# Mutating a nanobody against a Companilactobacillus transcriptional regulator

Target, a transcriptional regulator from Companilactobacillus: MFSYGKDTIAVAPGATIYEQIVDRKITISDFSQKIGMNKKDTEQLFTGKIEITPEIANKLTKILGIPTTFWLNMEAQYRDDLKQIKLEQKDSGCNFSKIEN

Starting binder, a 126-residue nanobody: QVQLQESGGGLVQAGGSLRLSCAASGNIAHLYIMGWYRQAPGKERELVASINVFDSTNYADSVKGRFTISRDNAKNTVYLQMNSLKPEDTAVYYCAAGRGYIYVPYGDPNAPYNYWGQGTQVTVSS

The two are predicted to dock like this:
């Protein structure tokens, strides 16, 4: 067990985007064209390095039929989870047994 | 419901080469990243190499230039080509696969992987 007591896992909205396009038989190449991103930017969207803006959320709604509020809520949750992980990292030296790499 | 089957381990002389294979089966369409971890006796499990659906790779510093990860999508198989093997590469090598990218705090080497193989022994004799 590597984590002090928990429990905060940040999952990028891009993981959900990937699952949706796979379920719909949309290739990464077709998705890139529909979202208007090159291969590099598409990877960054999927890995959470590009923020899902309202503009991107609207495009996701057009491509996938899932409401913009869903995507914006997932982005907000992801960014909050990243903040929480950073706080847990600050606190880990006080309360943890740790497993070294 | 993902099964990972490693193969290709064994005994090899220092300076030799091995190629590990990991075949994924089951509900695999949503796998996002695959990789190899290793664990030597008395040591912590460590990331060796990973590859995502964009063919972006990551390597441990200790294996850069010697090991190469690759994927054959038609076979749902990931390979680890290990060249210039050293006795310190002796370990059980585990295939791992995950559905999502996870940012984790310092040093959780098992994230973002949800699925693990049973492991294959690699022994490098001097």
């Amino acid at each position: 067990m590597f984590s002090y007591g928990k429990d905060t896992i940040a999952v990028a909205p891009g993981a959900t985007i990937y699952e949706q396009i796979v379920d719909r038989k949309i290739t990464i190449s077709d998705f890139s064209q529909k979202i208007g991103m090159n291969k590099k930017d598409t990877e960054q969207l999927f890995t959470g390095k590009i923020e899902i803006t309202p503009e991107i959320a609207n495009k996701l709604t057009k491509i996938l039929g899932i409401p913009t509020t869903f995507w914006l809520n997932m982005e907000a949750q992801y960014r909050d989870d990243l903040k929480q992980i950073k706080l847990e990292q600050k606190d880990s030296g006080c309360n943890f047994s740790k497993i070294e790499n | 419901q993902v099964q990972l089957q490693e193969s290709g381990g064994g005994l090899v002389q220092a300076g030799g080469s091995l190629r590990l294979s990991c075949a994924a089966s089951g509900n695999i369409a949503h796998l996002y990243i695959m990789g190899w971890y290793r664990q030597a006796p008395g040591k912590e499990r460590e990331l060796v190499a990973s590859i995502n659906v964009f063919d972006s790779t990551n390597y441990a510093d200790s294996v850069k230039g010697r090991f190469t990860i690759s994927r054959d999508n038609a076979k749902n198989t990931v390979y680890l080509q290990m060249n210039s093997l050293k006795p310190e590469d002796t370990a059980v090598y585990y295939c791992a696969a995950g559905r999502g990218y996870i940012y984790v705090p310092y040093g959780d080497p098992n994230a973002p992987y949800n699925y693990w193989g049973q492991g294959t022994q690699v022994t490098v004799s001097s």

Numbering is sequential along each chain, not by an antibody scheme. Nothing here is measured: structures and binding effects alike are computed predictions.

The starting site is largely helical. In the binder's first recognition loop, CDR1, H30, L31 and Y32 meet a patch formed by target Y18, E19, V22 and D23. In CDR2, V53 and F54 rest on the surface around target I28, while binder N52 and S56 hydrogen-bond to target E43. CDR3 contributes a salt bridge from R99 to target E19.

Each variant is made from and compared with the reference, the best design so far. Mutations always refer to the binder.

## 1. V53Q/P105L

V53 rests against target Y18 and I28, while P105 in CDR3 has no regular partner. If the binder is mutated this way, it is predicted to bind less strongly.

The variant cannot be placed reliably on the target, so its contacts are unknown. Polar glutamine may suit this nonpolar spot less well than compact valine.

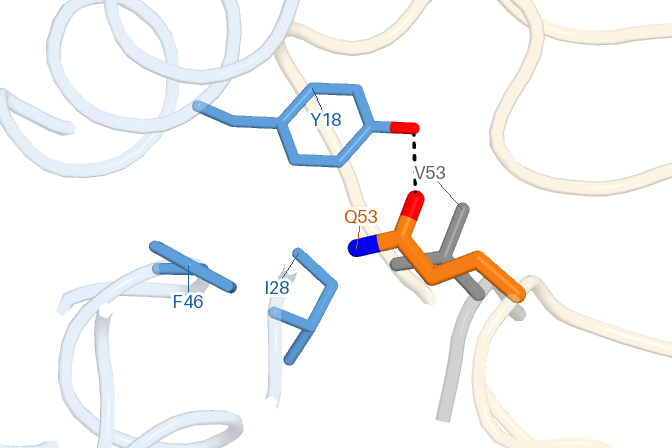
V53Q beside target Y18, I28 and F46, with the old side chain gray, the new one orange and target residues blue. Dashes in these pictures mark polar contacts in a single prediction; some don't hold up in repeat predictions, and the text doesn't count them.

## 2. Y106S/N110T

Neither CDR3 residue touches the target consistently. The predicted effect of this variant is to reduce binding relative to the reference.

No trustworthy arrangement emerges, and the starting contacts do not explain the loss.

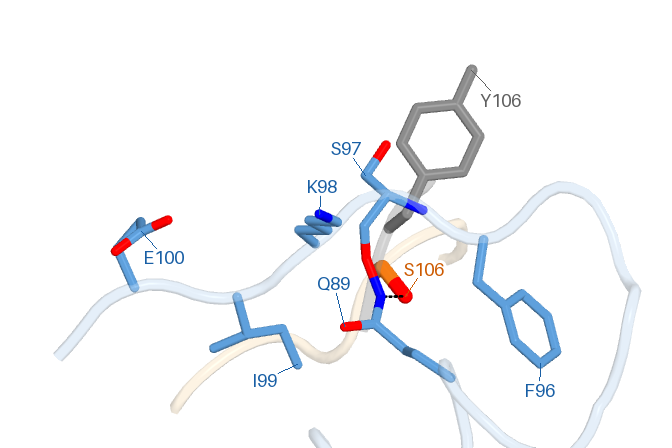
Y106S near target Q89, F96 and K98.

## 3. R99A/D108L

R99 pairs with target E19, whereas D108 has no steady contact. As for binding, the prediction is a looser hold.

The variant's placement is uncertain. Alanine cannot form a salt bridge, which is a plausible cause, although D108L may contribute.

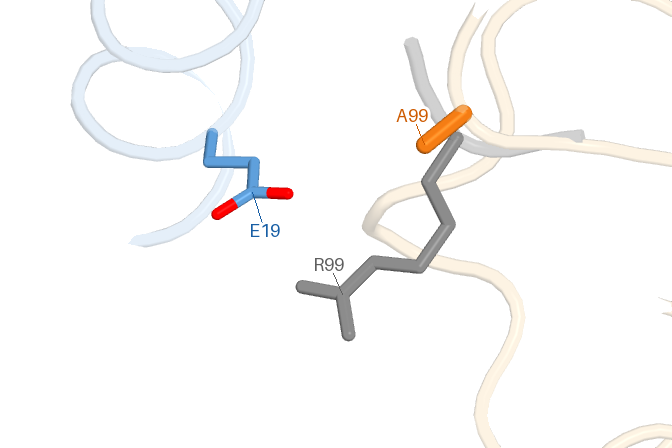
R99A overlaid on the reference complex, beside target E19.

## 4. L31H/Y101D

L31 hydrogen-bonds through its backbone to target Y18, and Y101 in CDR3 grazes target V11 and A15. The binder bearing these mutations is expected to stick less well than the reference.

Its contacts are unresolved. A backbone bond needs no particular side chain, so the old contacts offer no clear explanation.

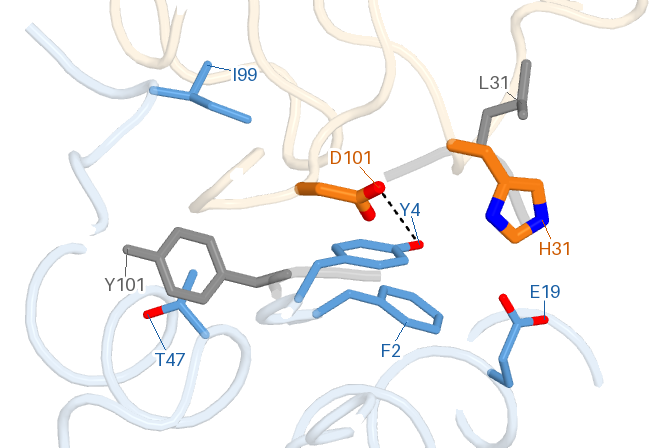
L31H and Y101D with target Y4, E19 and T47.

## 5. V53F/F54M

V53 touches target Y18 and I28, and F54 nestles among target I28, K39, T42, E43 and F46. This mutant should, by prediction, bind less avidly than the reference.

It finds no convincing fit. Added bulk at 53 may crowd the surface, or flexible methionine may poorly replace a flat ring.

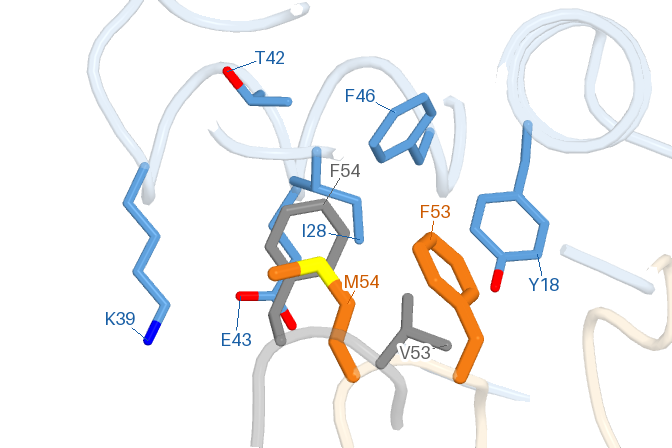
V53F and F54M among target Y18, I28, K39 and F46.

## 6. Y106R/N110Y

Both CDR3 positions lack stable partners in the reference. If they become arginine and tyrosine, the binder is predicted to bind less strongly.

The modelled complex is too uncertain to read, and no known contact accounts for the result.

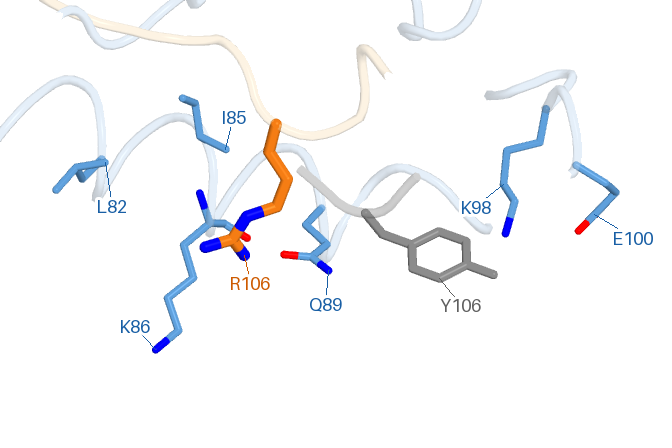
Y106R overlaid on the reference complex, near target I85, K86 and Q89.

## 7. F54K/N110Q

F54 lies against target I28, F46 and their neighbours, while N110 makes no lasting contact. What this variant does to computed binding is reduce it.

No dependable geometry results. Lysine removes the ring and would bring positive charge near target K39, either of which could be costly.

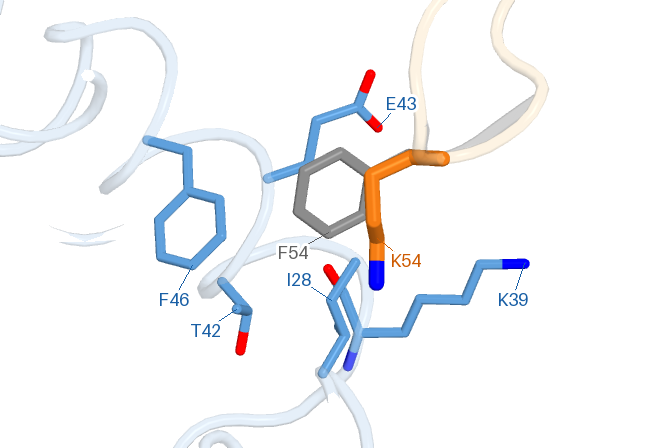
F54K overlaid on the reference complex, among target I28, K39, E43 and F46.

## 8. F54Y/Y103H

F54, in the same niche, gains a hydroxyl, and Y103, a CDR3 residue without a steady partner, becomes histidine. For this pair, the prediction is looser binding.

The new contacts cannot be assigned. Burying a hydroxyl without a hydrogen-bond partner may carry a penalty, but Y103H could equally be responsible.

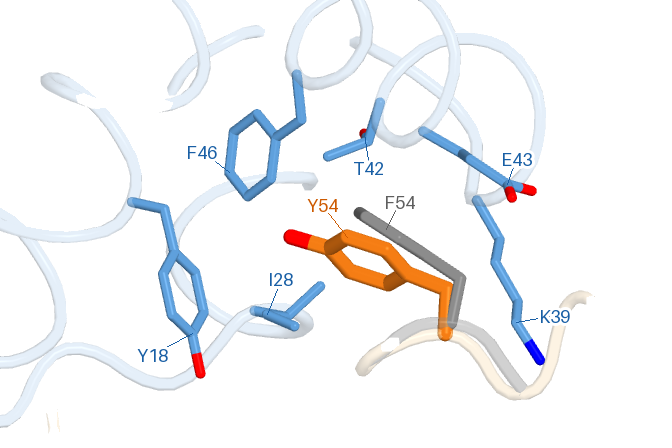
F54Y overlaid on the reference complex, among target I28, T42, E43 and F46.

## 9. Y32H/V53S

Both residues lean on target Y18, and V53 also reaches target I28. The binder bearing these mutations is modelled to stick worse than the reference.

Its position on the target is unclear. Both replacements are smaller and fairly polar, so they probably cover this hydrophobic patch less well.

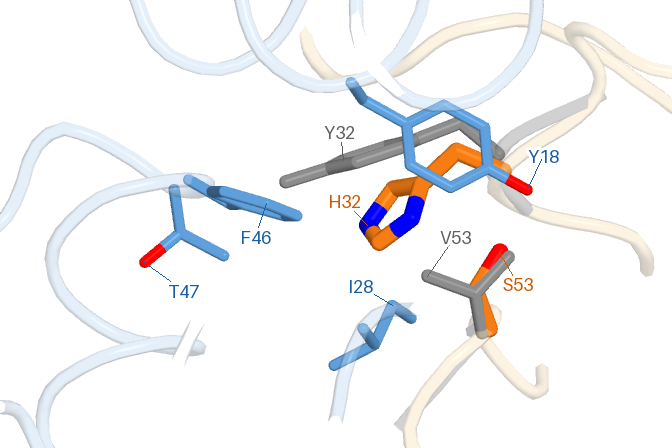
Y32H and V53S overlaid on the reference complex, with target Y18, I28 and F46.

## 10. Y32F/I33V

In CDR1, Y32 touches target Y18, and I33 has no consistent contact. This mutant is expected to bind far more avidly, and it becomes the reference.

The binder shifts, and F32 meets target F46 and T47 as well as Y18. Losing the hydroxyl may let the ring settle into a less polar environment. V33 still has no steady partner, but it could help indirectly, so the credit belongs to the pair.

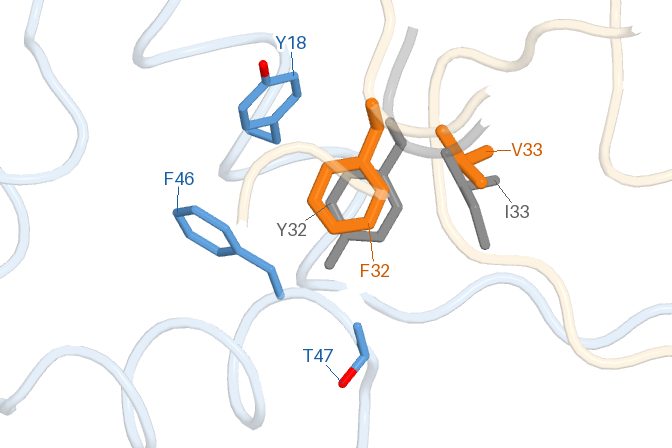
Y32F and I33V with target Y18, F46 and T47.

## 11. F32N/Y106F

In the new reference, F32 sits against target Y18, F46 and T47, and binder Y106 reaches target S3 and Q89. If both are mutated this way, predicted binding is far weaker.

No reliable complex is obtained. Trading a ring for a small polar amide seems the likelier cause, though Y106 also loses its hydroxyl.

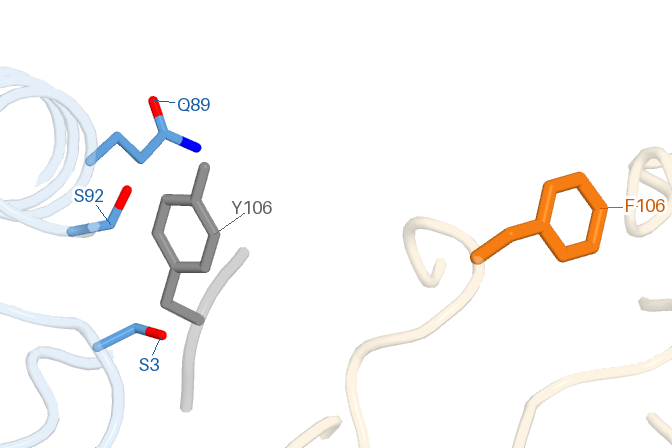
Y106F overlaid on the reference complex, near target S3, Q89 and S92.

## 12. F32L/Y106S

These mutations remove both rings, one beside target Y18, F46 and T47, the other beside target S3 and Q89. The computed effect is a large reduction in binding.

The variant's contacts are undetermined. Leucine is hydrophobic, so shape may also matter at 32, but Y106S could share the blame.

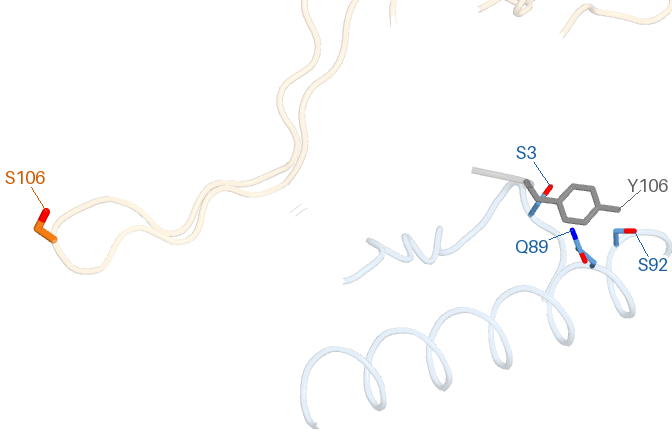
Y106S overlaid on the reference complex, near target S3, Q89 and S92.

## 13. F32W/N52S

F32 contacts target Y18, F46 and T47, while N52 in CDR2 hydrogen-bonds to target E43. Here the prediction is a much looser hold.

The binder has no well-defined placement. Tryptophan may be too large for the space, and serine may be too short to reach the glutamate.

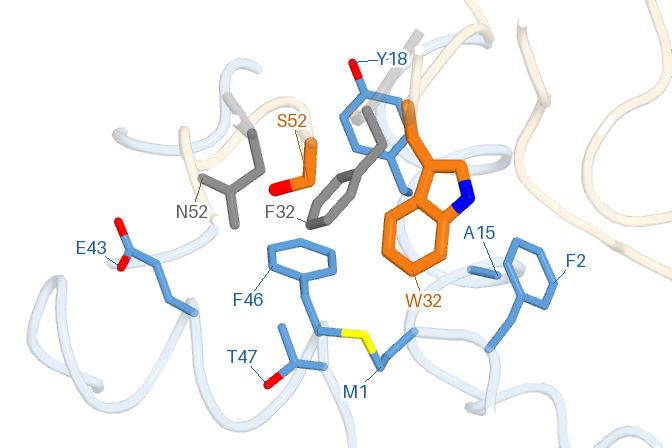
F32W and N52S with target Y18, E43, F46 and T47.

## 14. H30Y/P105S

H30 lies against target E19 and V22 and hydrogen-bonds to target D23. P105 has no regular partner. The binder bearing these mutations is predicted to stick better, and it becomes the reference.

Y30 keeps those interactions and also rests against target D23. S105 forms a backbone-to-backbone hydrogen bond with target T8, and both touches and hydrogen-bonds to target E88. Unlike proline, serine has a backbone NH and a hydroxyl to offer, which may explain part of the gain. Elsewhere, binder Y103 gains a hydrogen bond to the backbone of target T47, while binder L31 loses its bond to target Y18.

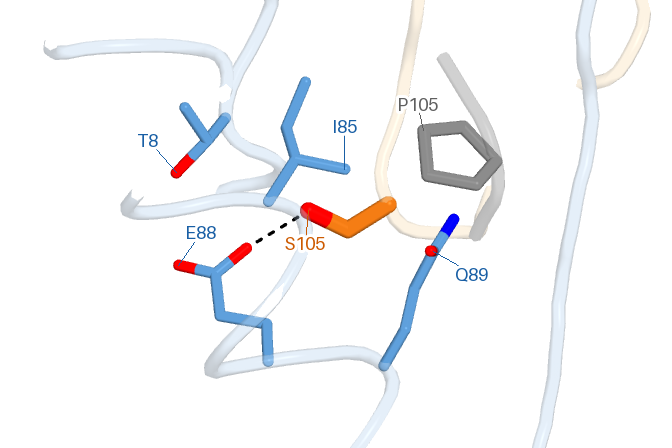
P105S with target T8, I85, E88 and Q89.

## 15. A29D/I102V

A29 in CDR1 only brushes target Y18 and V22, and I102 in CDR3 rests on target V11. This mutant is expected to bind more avidly, and it is carried forward as the reference.

Both new residues keep much the same contacts, so these do not explain the gain. Binder S105 adds a backbone hydrogen bond to target Q89, and binder Y106 loses contact with target F96, suggesting a small adjustment of CDR3.

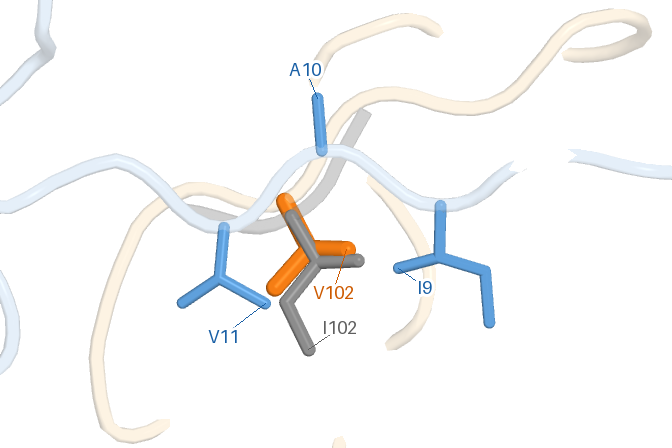
I102V beside target I9, A10 and V11.

## 16. F32Q/S105L

F32 sits against target Y18, F46 and T47, and S105 hydrogen-bonds to target E88 and Q89. If the binder takes these mutations, it is predicted to bind far less strongly.

The binder shifts. Q32 retains only target Y18, and L105 touches target E88 but makes neither hydrogen bond. Binder Y106 also loses its bond to the backbone of target E88 and its contact with target S92. Weakening two regions together probably explains the large drop.

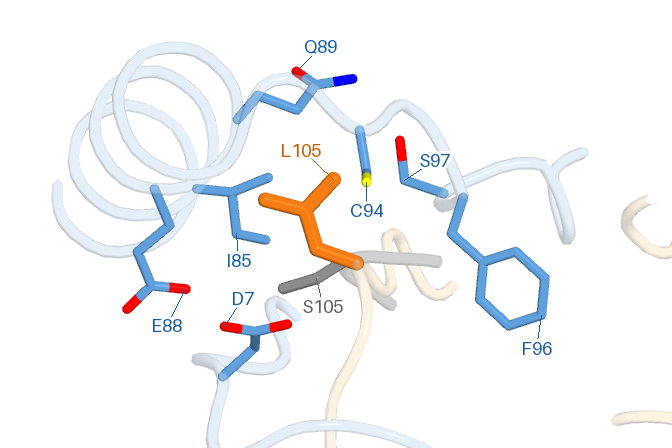
S105L near target D7, I85, E88 and Q89.

## 17. Y30K/Y103R

Y30 contacts target E19, V22 and D23. Y103 pairs backbones with target A10, hydrogen-bonds to the backbone of target T47 and leans on target Y78 and L82. The predicted effect of this variant is to reduce binding, so the reference stands.

The binder moves. K30 stays against target E19 and V22 and forms a salt bridge with target D23, but R103 merely grazes target I9 and A10. Binder Y106 loses its bond to the backbone of target E88. The new charge pair apparently cannot offset what CDR3 gives up.

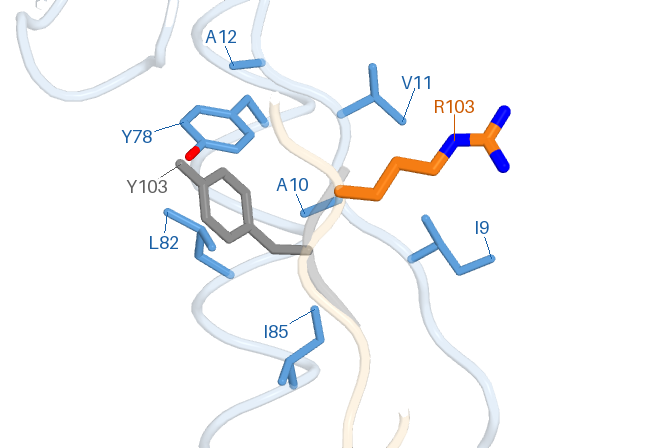
Y103R with target I9, A10, Y78 and L82.

## What this target wants from a binder

The best design is variant 15, which carries A29D/H30Y/Y32F/I33V/I102V/P105S. It is predicted to bind far better than the start, and its interface is modelled with confidence.

Final sequence: QVQLQESGGGLVQAGGSLRLSCAASGNIDYLFVMGWYRQAPGKERELVASINVFDSTNYADSVKGRFTISRDNAKNTVYLQMNSLKPEDTAVYYCAAGRGYVYVSYGDPNAPYNYWGQGTQVTVSS

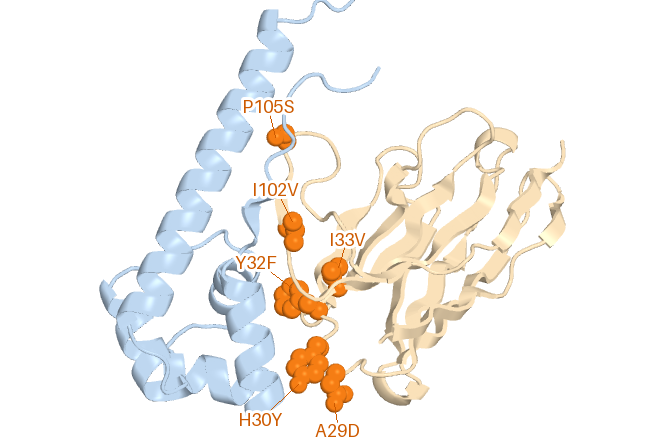
The final complex, with the target pale blue, the binder pale orange and side chains that differ from the start as orange spheres.

The predictions favor a closely fitted hydrophobic core: phenylalanine at binder positions 32 and 54 and valine at 53, covering target Y18, I28 and F46. Around it, they favor polar partners for the target's acidic residues, with binder Y30 meeting target D23, binder R99 meeting target E19, and binder N52 and S56 meeting target E43.

They also favor a CDR3 that runs along the target's strand. Binder Y101 and Y103 pair backbones with target A12 and A10, while binder V102 and V104 cover target V11 and I9. Tyrosine at 103, serine at 105 and tyrosine at 106 extend the interface to the target's helical residues from Y78 to S92.

The changes to avoid are polar or differently shaped side chains at 32, 53 and 54, leucine at 105, and loss of binder R99, Y103 or Y106. Every variant changes two residues at once, so these single-position preferences remain inferences.